# An antibody Fv against a STAS/SEC14 domain-containing protein

Target, a STAS/SEC14 domain-containing protein from Cytophagales: MKYSSANIDIDSGYYQGDPSLYFRFKGKFTEETSRLSSRAWHEEMDNNPLKQYVFIWDCEDMTGFEISARKLWYEYMSLHKHQIDRVVVISGSILIRNAARVMLEFFGLHSTVVKSREKFAEIKEMEGV

Starting Fv: VH: EVQLQQSGPELEKPGASVKISCKASGYTFTMYAMNWVKQSNGKSLEWIGNIIALFDMISYNQKFKGRATLTVDKSSSTAYMQLKSLTSEDSAVYYCARFSSPRSKTDYWGQGTTLTVSS VL: DIQMTQSPASLSASVGETVTITCRASKNAYGLLAWYQQKQGKSPQLLVYNANNLEEGVPSRFSGSGSGTQFSLKINSLQPEDFGSYYCQHYTVLTTTFGGGTKLEIK

Predicted starting complex, target first:
């Protein structure tokens, strides 16, 4: 799948041999953006009920979010939790990485945090297929 | 031992407000959602909402949005549910509850607080 | 918001009978459904979570089943202690909806 808007891009692909969804957050993450983009990946996962996905959250260009947007996002994730293998969070902010780790644990989702896109690319290259 | 201790019975007039408390002990209060449930006439259960203190995240049932307010006092591990503009339809038993979650498989419920609204 | 329609509203049965209570969700519940038992004067007690997982300490005569929008609680060989009220619940980490309840009475 592929979804593109002003504030988020979503691309399906592979990470370490597993199906993946790569989320690039750009600017402010609004409730409208969350609702519309969640419908896209929600349908992808409904149409492929036996697939397990790695979610990759690229937060390097994120400038903020509405509380309602974050709440709606986690609601959709909770519905599809059985198809989410793990979440990789890419952010240069130690505050964002720590907050995401704690929140993902609260929702029962396994997470890995990475400090930059550059570091993520290094990890992906080193681990191969 | 996890315990949820609610405030005592309330008697109110129509149009008034009420605030029910739920003191939690035996666990890290901010790390779990606190839910509020209304039970009318010992029959129907209605979820009012929850609050997750760690994230300042509050969710309401649409039926109660605008009339119910959920708050916490982190220092005393106490949750509050305020209901305003009371009518006789608000006469019920109100529970606080910590439902099972990914990090805990056990429910914990308060003893219930009876609210009577009469003229 | 998802809505839960529970049926029947009341049910009379004899000890030793098998009964089934159903819940229908207004949209896909993704198996996130629990069943509760409530006895007179007590708080609700969890019986089943995630549609078909029996809570620890719950007798094996209870079983849950279903997926999508249709869910059932089955009670085999009713015992005197099984009479009371039963509720289904759809849940996420953030929200909860209860069914209307079923009062199970001795015939």

Numbering is sequential along each chain. Structures here are modelled, and every binding outcome is a prediction from a computed interface score, not a measurement.

The site is mostly helical. At the start, the heavy chain meets target Lys71 and a largely nonpolar patch of Val102, Met103, Phe106 and Phe107. The light chain shares that patch and reaches target Glu75, while light Tyr30 lies among target His42, Asp46, Leu79, His80 and His82. Each step edits the current lead, initially the starting Fv, and is compared with it.

## The light-chain loops

Q: What do light Tyr30Asn, Leu32His and Leu94Tyr do?

A: They score far below the current lead, and no reliable pose emerges. Previously, light Tyr30 hydrogen-bonded to target His42 and Asp46, Leu32 touched target Leu79, and Leu94 lay against target Lys71, Glu75 and Phe107. The new contacts are unknown.

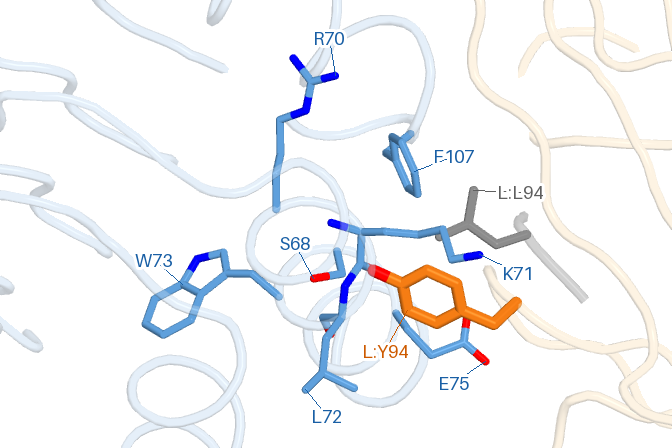
Light Leu94Tyr overlaid on the earlier pose near target Lys71, Glu75 and Phe107, with the old side chain gray, the new orange and the target blue. Dashes in these pictures mark polar contacts in a single prediction; the text counts only contacts that most of the models share.

Q: How do heavy Phe55Tyr with light Tyr30Ile and Leu32Tyr fare?

A: A large drop in affinity is expected, again without a trustworthy pose. Heavy position 55 brings a hydroxyl to a ring that covered target Val102, Met103 and Phe106, while light position 30 loses side-chain hydrogen bonding. Either could be costly, as could the bulk at light 32.

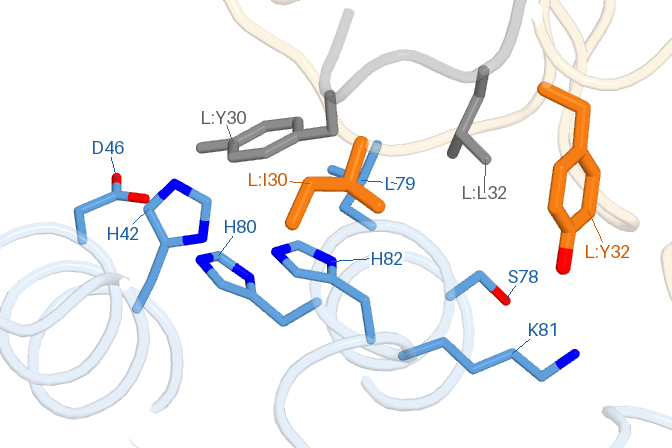
Light Tyr30Ile and Leu32Tyr overlaid on the earlier pose near target His42, Asp46 and Leu79.

## CDR-H2 and its neighbours

Q: What follows from heavy Ile58Val and Ser104Asn?

A: The pair scores far above the current lead, and both edits carry forward. Heavy Val58 keeps the backbone hydrogen bond to target Lys71, and Asn104 grazes target Lys81, where serine had no stable contact. Elsewhere, heavy Met31 gains target Glu105 and Phe106, and heavy Leu54 gains Phe106, while a few nonpolar contacts lapse. Better coverage of Phe106 may help, but the local contacts do not explain so large a gain.

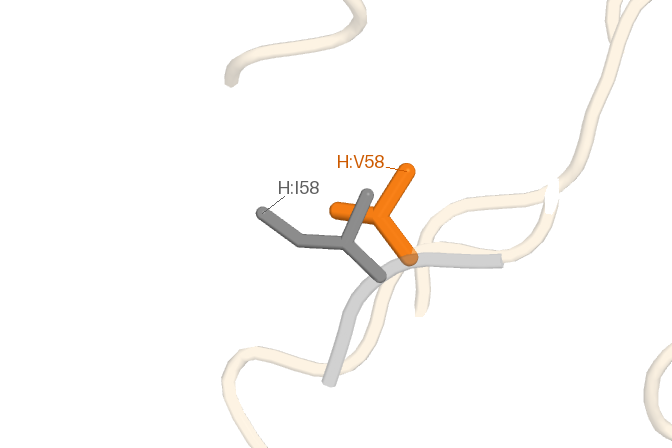
Heavy Ile58Val, with no target residue close enough to be drawn.

Q: What about heavy Met57Ile and Ser101Tyr with light Tyr30Arg?

A: These are expected to reduce affinity sharply. Light Arg30 forms a salt bridge with target Asp46 but lacks tyrosine's contact with His80. Heavy Ile57 loses target Arg70, and heavy Tyr101 adds target Phe107. The additions apparently cannot offset the lost packing.

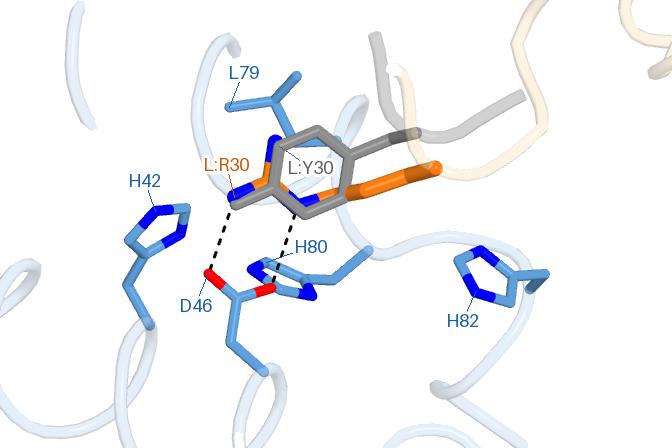
Light Tyr30Arg beside target His42, Asp46, Leu79 and His80.

Q: How does the design take heavy Leu54Phe and light Leu94Phe?

A: It scores far below the current lead. Light Phe94 adds target Tyr74, but heavy Phe55 and Met57 both lose that residue, suggesting competition for one surface. Heavy Phe54 keeps target Val102 and gives up Phe106.

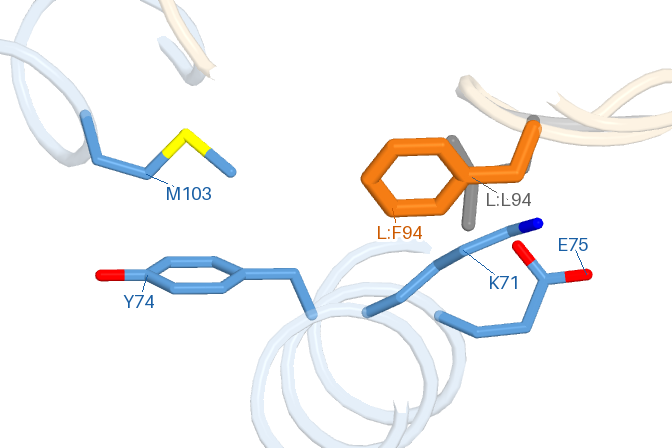
Light Leu94Phe beside target Lys71, Tyr74 and Glu75.

## Around target Phe106 and Lys81

Q: What comes of heavy Met31Phe and Ile52Gln with light Thr95Ala?

A: The variant scores far lower, and its placement is uncertain. Heavy Met31 and Ile52 both rested against target Phe106, where a rigid ring or polar amide may fit poorly. Light Ala95 also lacks the hydroxyl that bonded to target Glu75.

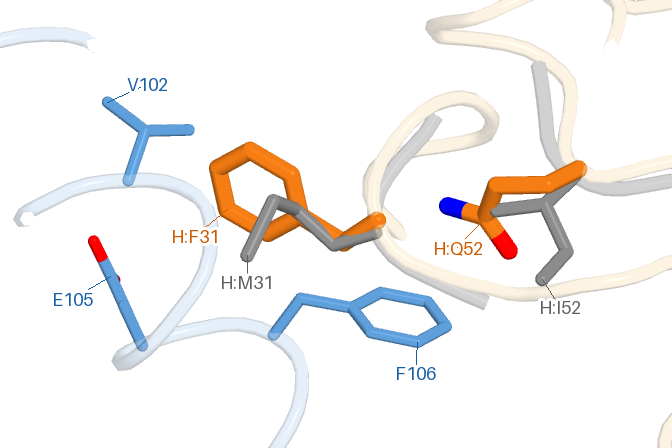
Heavy Met31Phe and Ile52Gln overlaid on the earlier pose near target Val102, Glu105 and Phe106.

Q: And heavy Met31Ile, Ser101Arg and Pro102Gln?

A: Affinity is expected to fall steeply. Heavy Arg101 bonds to the backbone of target Phe106 but loses the bond to Lys81. Heavy Gln102 abandons proline's contacts with target Phe106 and Gly108, and heavy Ile31 only brushes Phe106. Long polar side chains may suit this tip of CDR-H3 poorly.

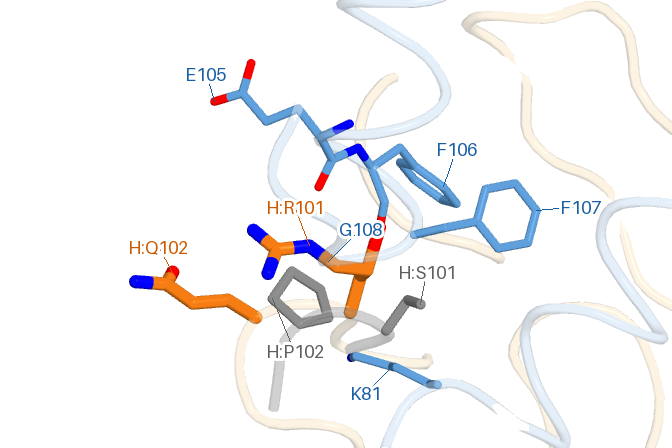
Heavy Ser101Arg and Pro102Gln near target Lys81, Phe106 and Phe107.

Q: What is the effect of heavy Phe55Gly and Ser101Thr?

A: Together they score far below the current lead. Heavy Thr101 keeps the bond to target Lys81 and adds one to the Phe106 backbone. Glycine, however, surrenders the ring's contacts with target Tyr74, Met103 and Phe106, plausibly the greater change.

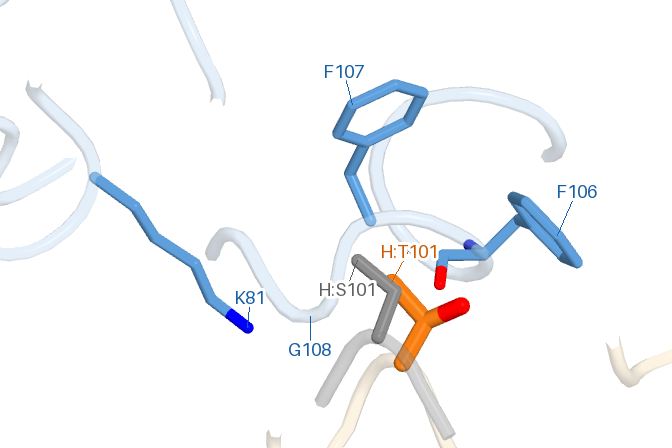
Heavy Ser101Thr near target Lys81, Phe106 and Phe107.

Q: Where do heavy Asn104Leu and light Thr95Arg leave the design?

A: It scores well below the current lead, by a large margin. Heavy Leu104 contacts target Lys81 more fully than asparagine did. Light Arg95 replaces a hydrogen bond to target Glu75 with a glancing touch, so opposite charges do not guarantee a salt bridge.

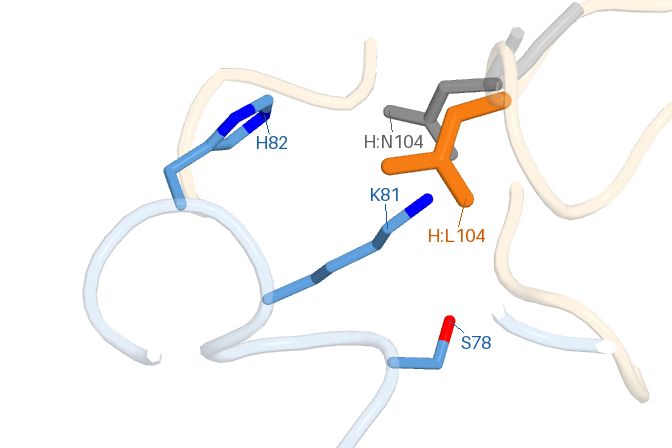
Heavy Asn104Leu near target Ser78, Lys81 and His82.

## The His42–Asp46 patch

Q: What happens with light Tyr30Ser and Leu94Gln?

A: They are expected to reduce affinity greatly. Light Ser30 keeps a hydroxyl but seems too short to reach target His42 and Asp46, and only skims Leu79 and His82. Light Gln94 trades leucine's packing for a bond to the backbone of target Lys71.

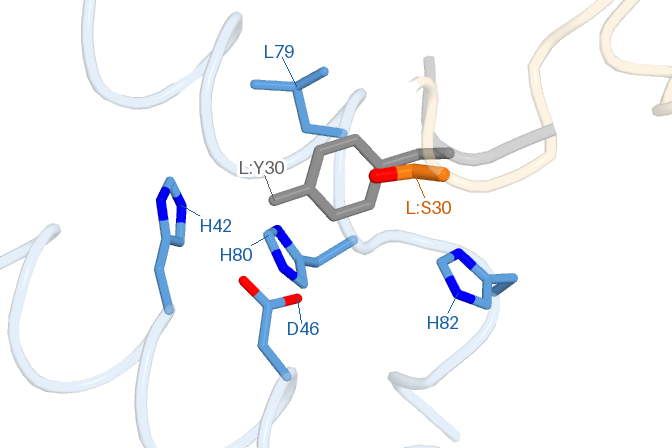
Light Tyr30Ser near target His42, Asp46, Leu79 and His82.

Q: How do heavy Tyr32Phe and light Tyr30Phe compare?

A: This pair scores far below the current lead. Heavy position 32 hardly meets target Phe106 either way. Light Phe30 rests on target His80 and His82 but loses both hydrogen bonds, which points to its missing hydroxyl, although heavy Met31 and Phe55 also lose contacts.

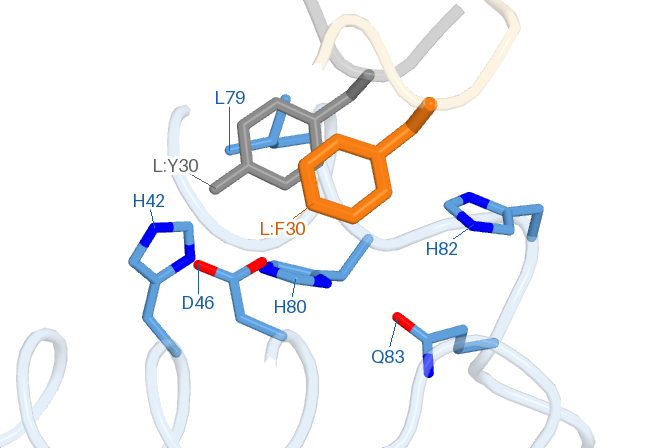
Light Tyr30Phe near target His42, Asp46, His80 and His82.

Q: What do light Tyr30Glu, Val93Gly and Thr95Ser bring?

A: A much lower score results. The pose shifts, and none of the three holds a lasting contact. Light Glu30 may be repelled by target Asp46, while Gly93 removes the side chain that touched target Ser78, Phe106 and Phe107.

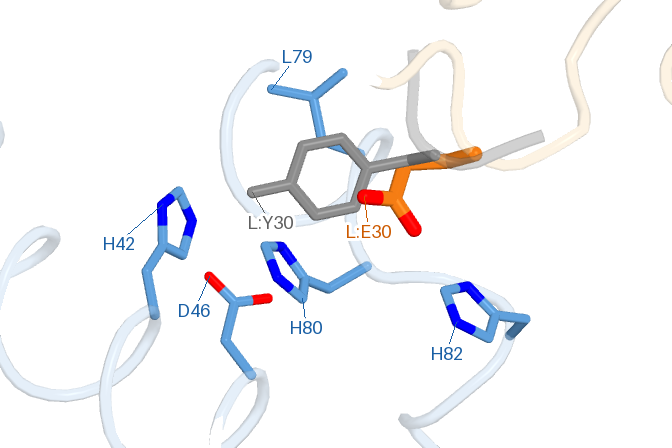
Light Tyr30Glu near target His42, Asp46 and Leu79.

## The heavy loops and the Glu75 edge

Q: What results from heavy Thr30Arg, Ser101Ala and Pro102Ala?

A: They are expected to enhance affinity, and all three enter the current lead. Heavy Ala101 keeps its backbone bond to target Lys81 and adds contact with Phe107. Heavy Ala102 exchanges proline's packing for backbone bonds to target Lys81 and Phe106, perhaps helped by the NH that proline lacks. Heavy Arg30, like threonine, merely grazes Phe106. The gain comes despite light Thr95 losing its bond to target Glu75.

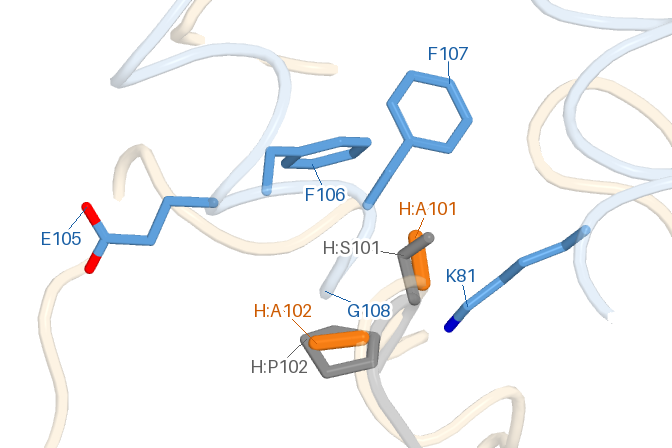
Heavy Ser101Ala and Pro102Ala near target Lys81, Phe106 and Phe107.

Q: How do heavy Ser59Asn with light Leu32Thr and Leu94Asp perform?

A: They score below the current lead. Heavy Asn59 turns a faint contact with target Lys71 into a hydrogen bond. However, light Thr32 loses target Leu79, and light Asp94 leaves Lys71 to sit near target Glu75, where like charges probably repel.

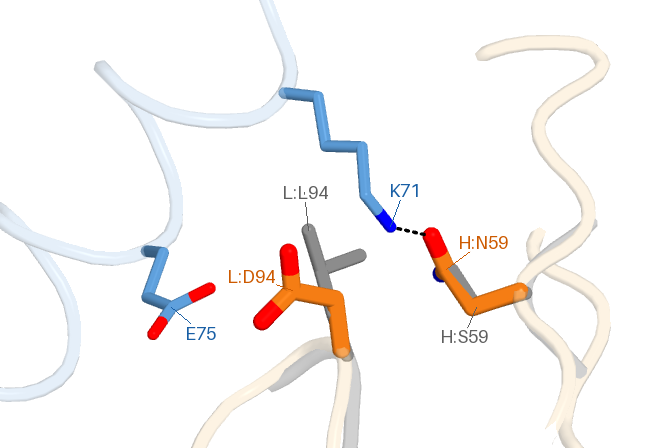
Light Leu94Asp and heavy Ser59Asn near target Lys71 and Glu75.

Q: What about heavy Leu54Trp, Phe55Leu and Ala101Val?

A: Reduced affinity is expected. Heavy Trp54 adds target Met103, and Val101 keeps alanine's contacts. Heavy Leu55 retains target Arg70 and Tyr74 but loses Met103 and Phe106, suggesting that the larger ring spans this surface better.

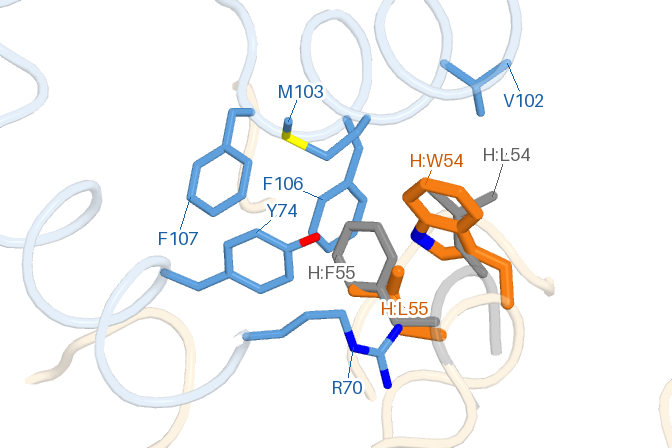
Heavy Leu54Trp and Phe55Leu near target Tyr74, Met103 and Phe106.

Q: What changes with heavy Met31His and Tyr32Met plus light Tyr30Lys?

A: The design scores below the current lead. Light Lys30 swaps a hydrogen bond to target Asp46 for a salt bridge and keeps Leu79 and His80. Heavy Met32 stays marginal, while heavy His31 loses target Val102 and Glu105 and scarcely reaches Phe106, a possible source of the decline.

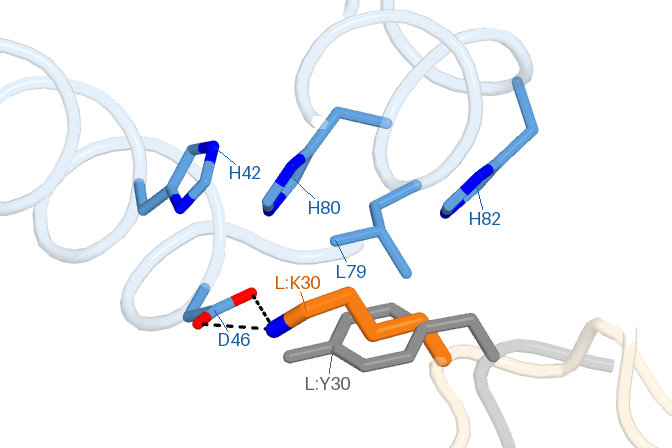
Light Tyr30Lys near target Asp46, Leu79 and His80.

Q: What do light Thr92Arg, Leu94Arg and Thr95Lys do?

A: They are expected to reduce affinity markedly. Light Arg94 leaves target Lys71 and forms a salt bridge with Glu75, but Arg92 gives up threonine's hydrogen bond to that glutamate and lies against target Leu79. Light Lys95 finds no stable partner. Three new positive charges may crowd this loop.

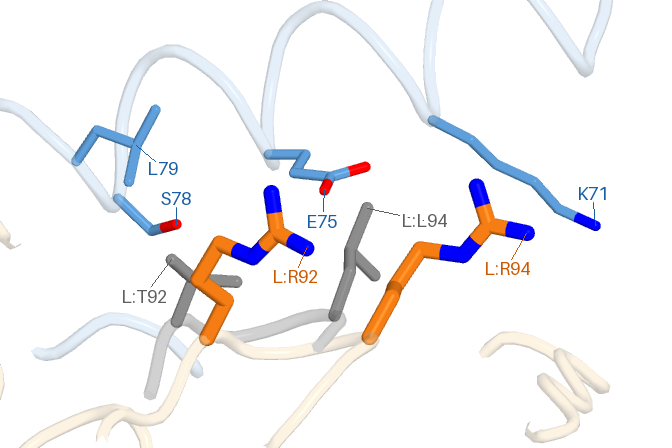
Light Thr92Arg and Leu94Arg near target Lys71, Glu75 and Leu79.

## The whole interface

The best design carries heavy Thr30Arg, Ile58Val, Ser101Ala, Pro102Ala and Ser104Asn, with the light chain unchanged. It scores far above the start, and its interface is predicted with confidence.

Final Fv: VH: EVQLQQSGPELEKPGASVKISCKASGYTFRMYAMNWVKQSNGKSLEWIGNIIALFDMVSYNQKFKGRATLTVDKSSSTAYMQLKSLTSEDSAVYYCARFSAARNKTDYWGQGTTLTVSS VL: DIQMTQSPASLSASVGETVTITCRASKNAYGLLAWYQQKQGKSPQLLVYNANNLEEGVPSRFSGSGSGTQFSLKINSLQPEDFGSYYCQHYTVLTTTFGGGTKLEIK

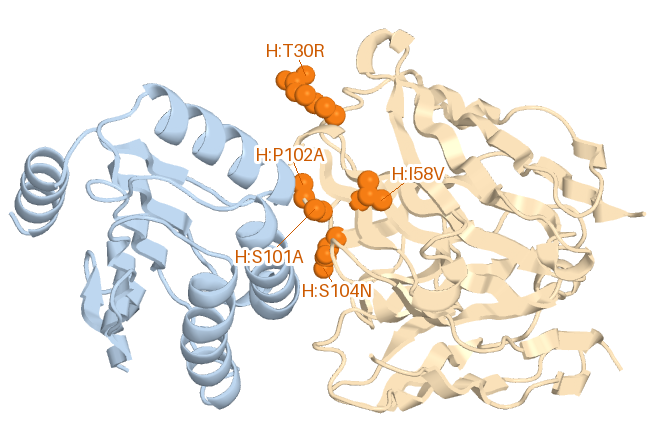
The final complex, with the target pale blue, the binder pale orange and side chains that differ from the start as orange spheres.

Because edits came in groups, preferences at single positions are inferences. The predictions favor nonpolar cover around target Phe106, supplied by heavy Met31, Ile52, Leu54 and Phe55 and light Val93. They favor small side chains at heavy 101 and 102, whose backbone bonds to target Lys81 and Phe106. Heavy Met57 and the Val58 backbone hold the region around target Lys71.

On the light chain, they favor tyrosine at 30, combining a hydroxyl for target Asp46 with a ring for Leu79 and His80. Leucines at light 32 and 94 cover target Leu79 and Lys71, and light Thr92 offers Glu75 a compact hydrogen-bond donor.

The predictions argue against acids facing target Asp46 or Glu75, shrinking heavy Phe55 or light Val93, and trading established packing for charge: every variant that added a salt bridge scores below the lead it came from.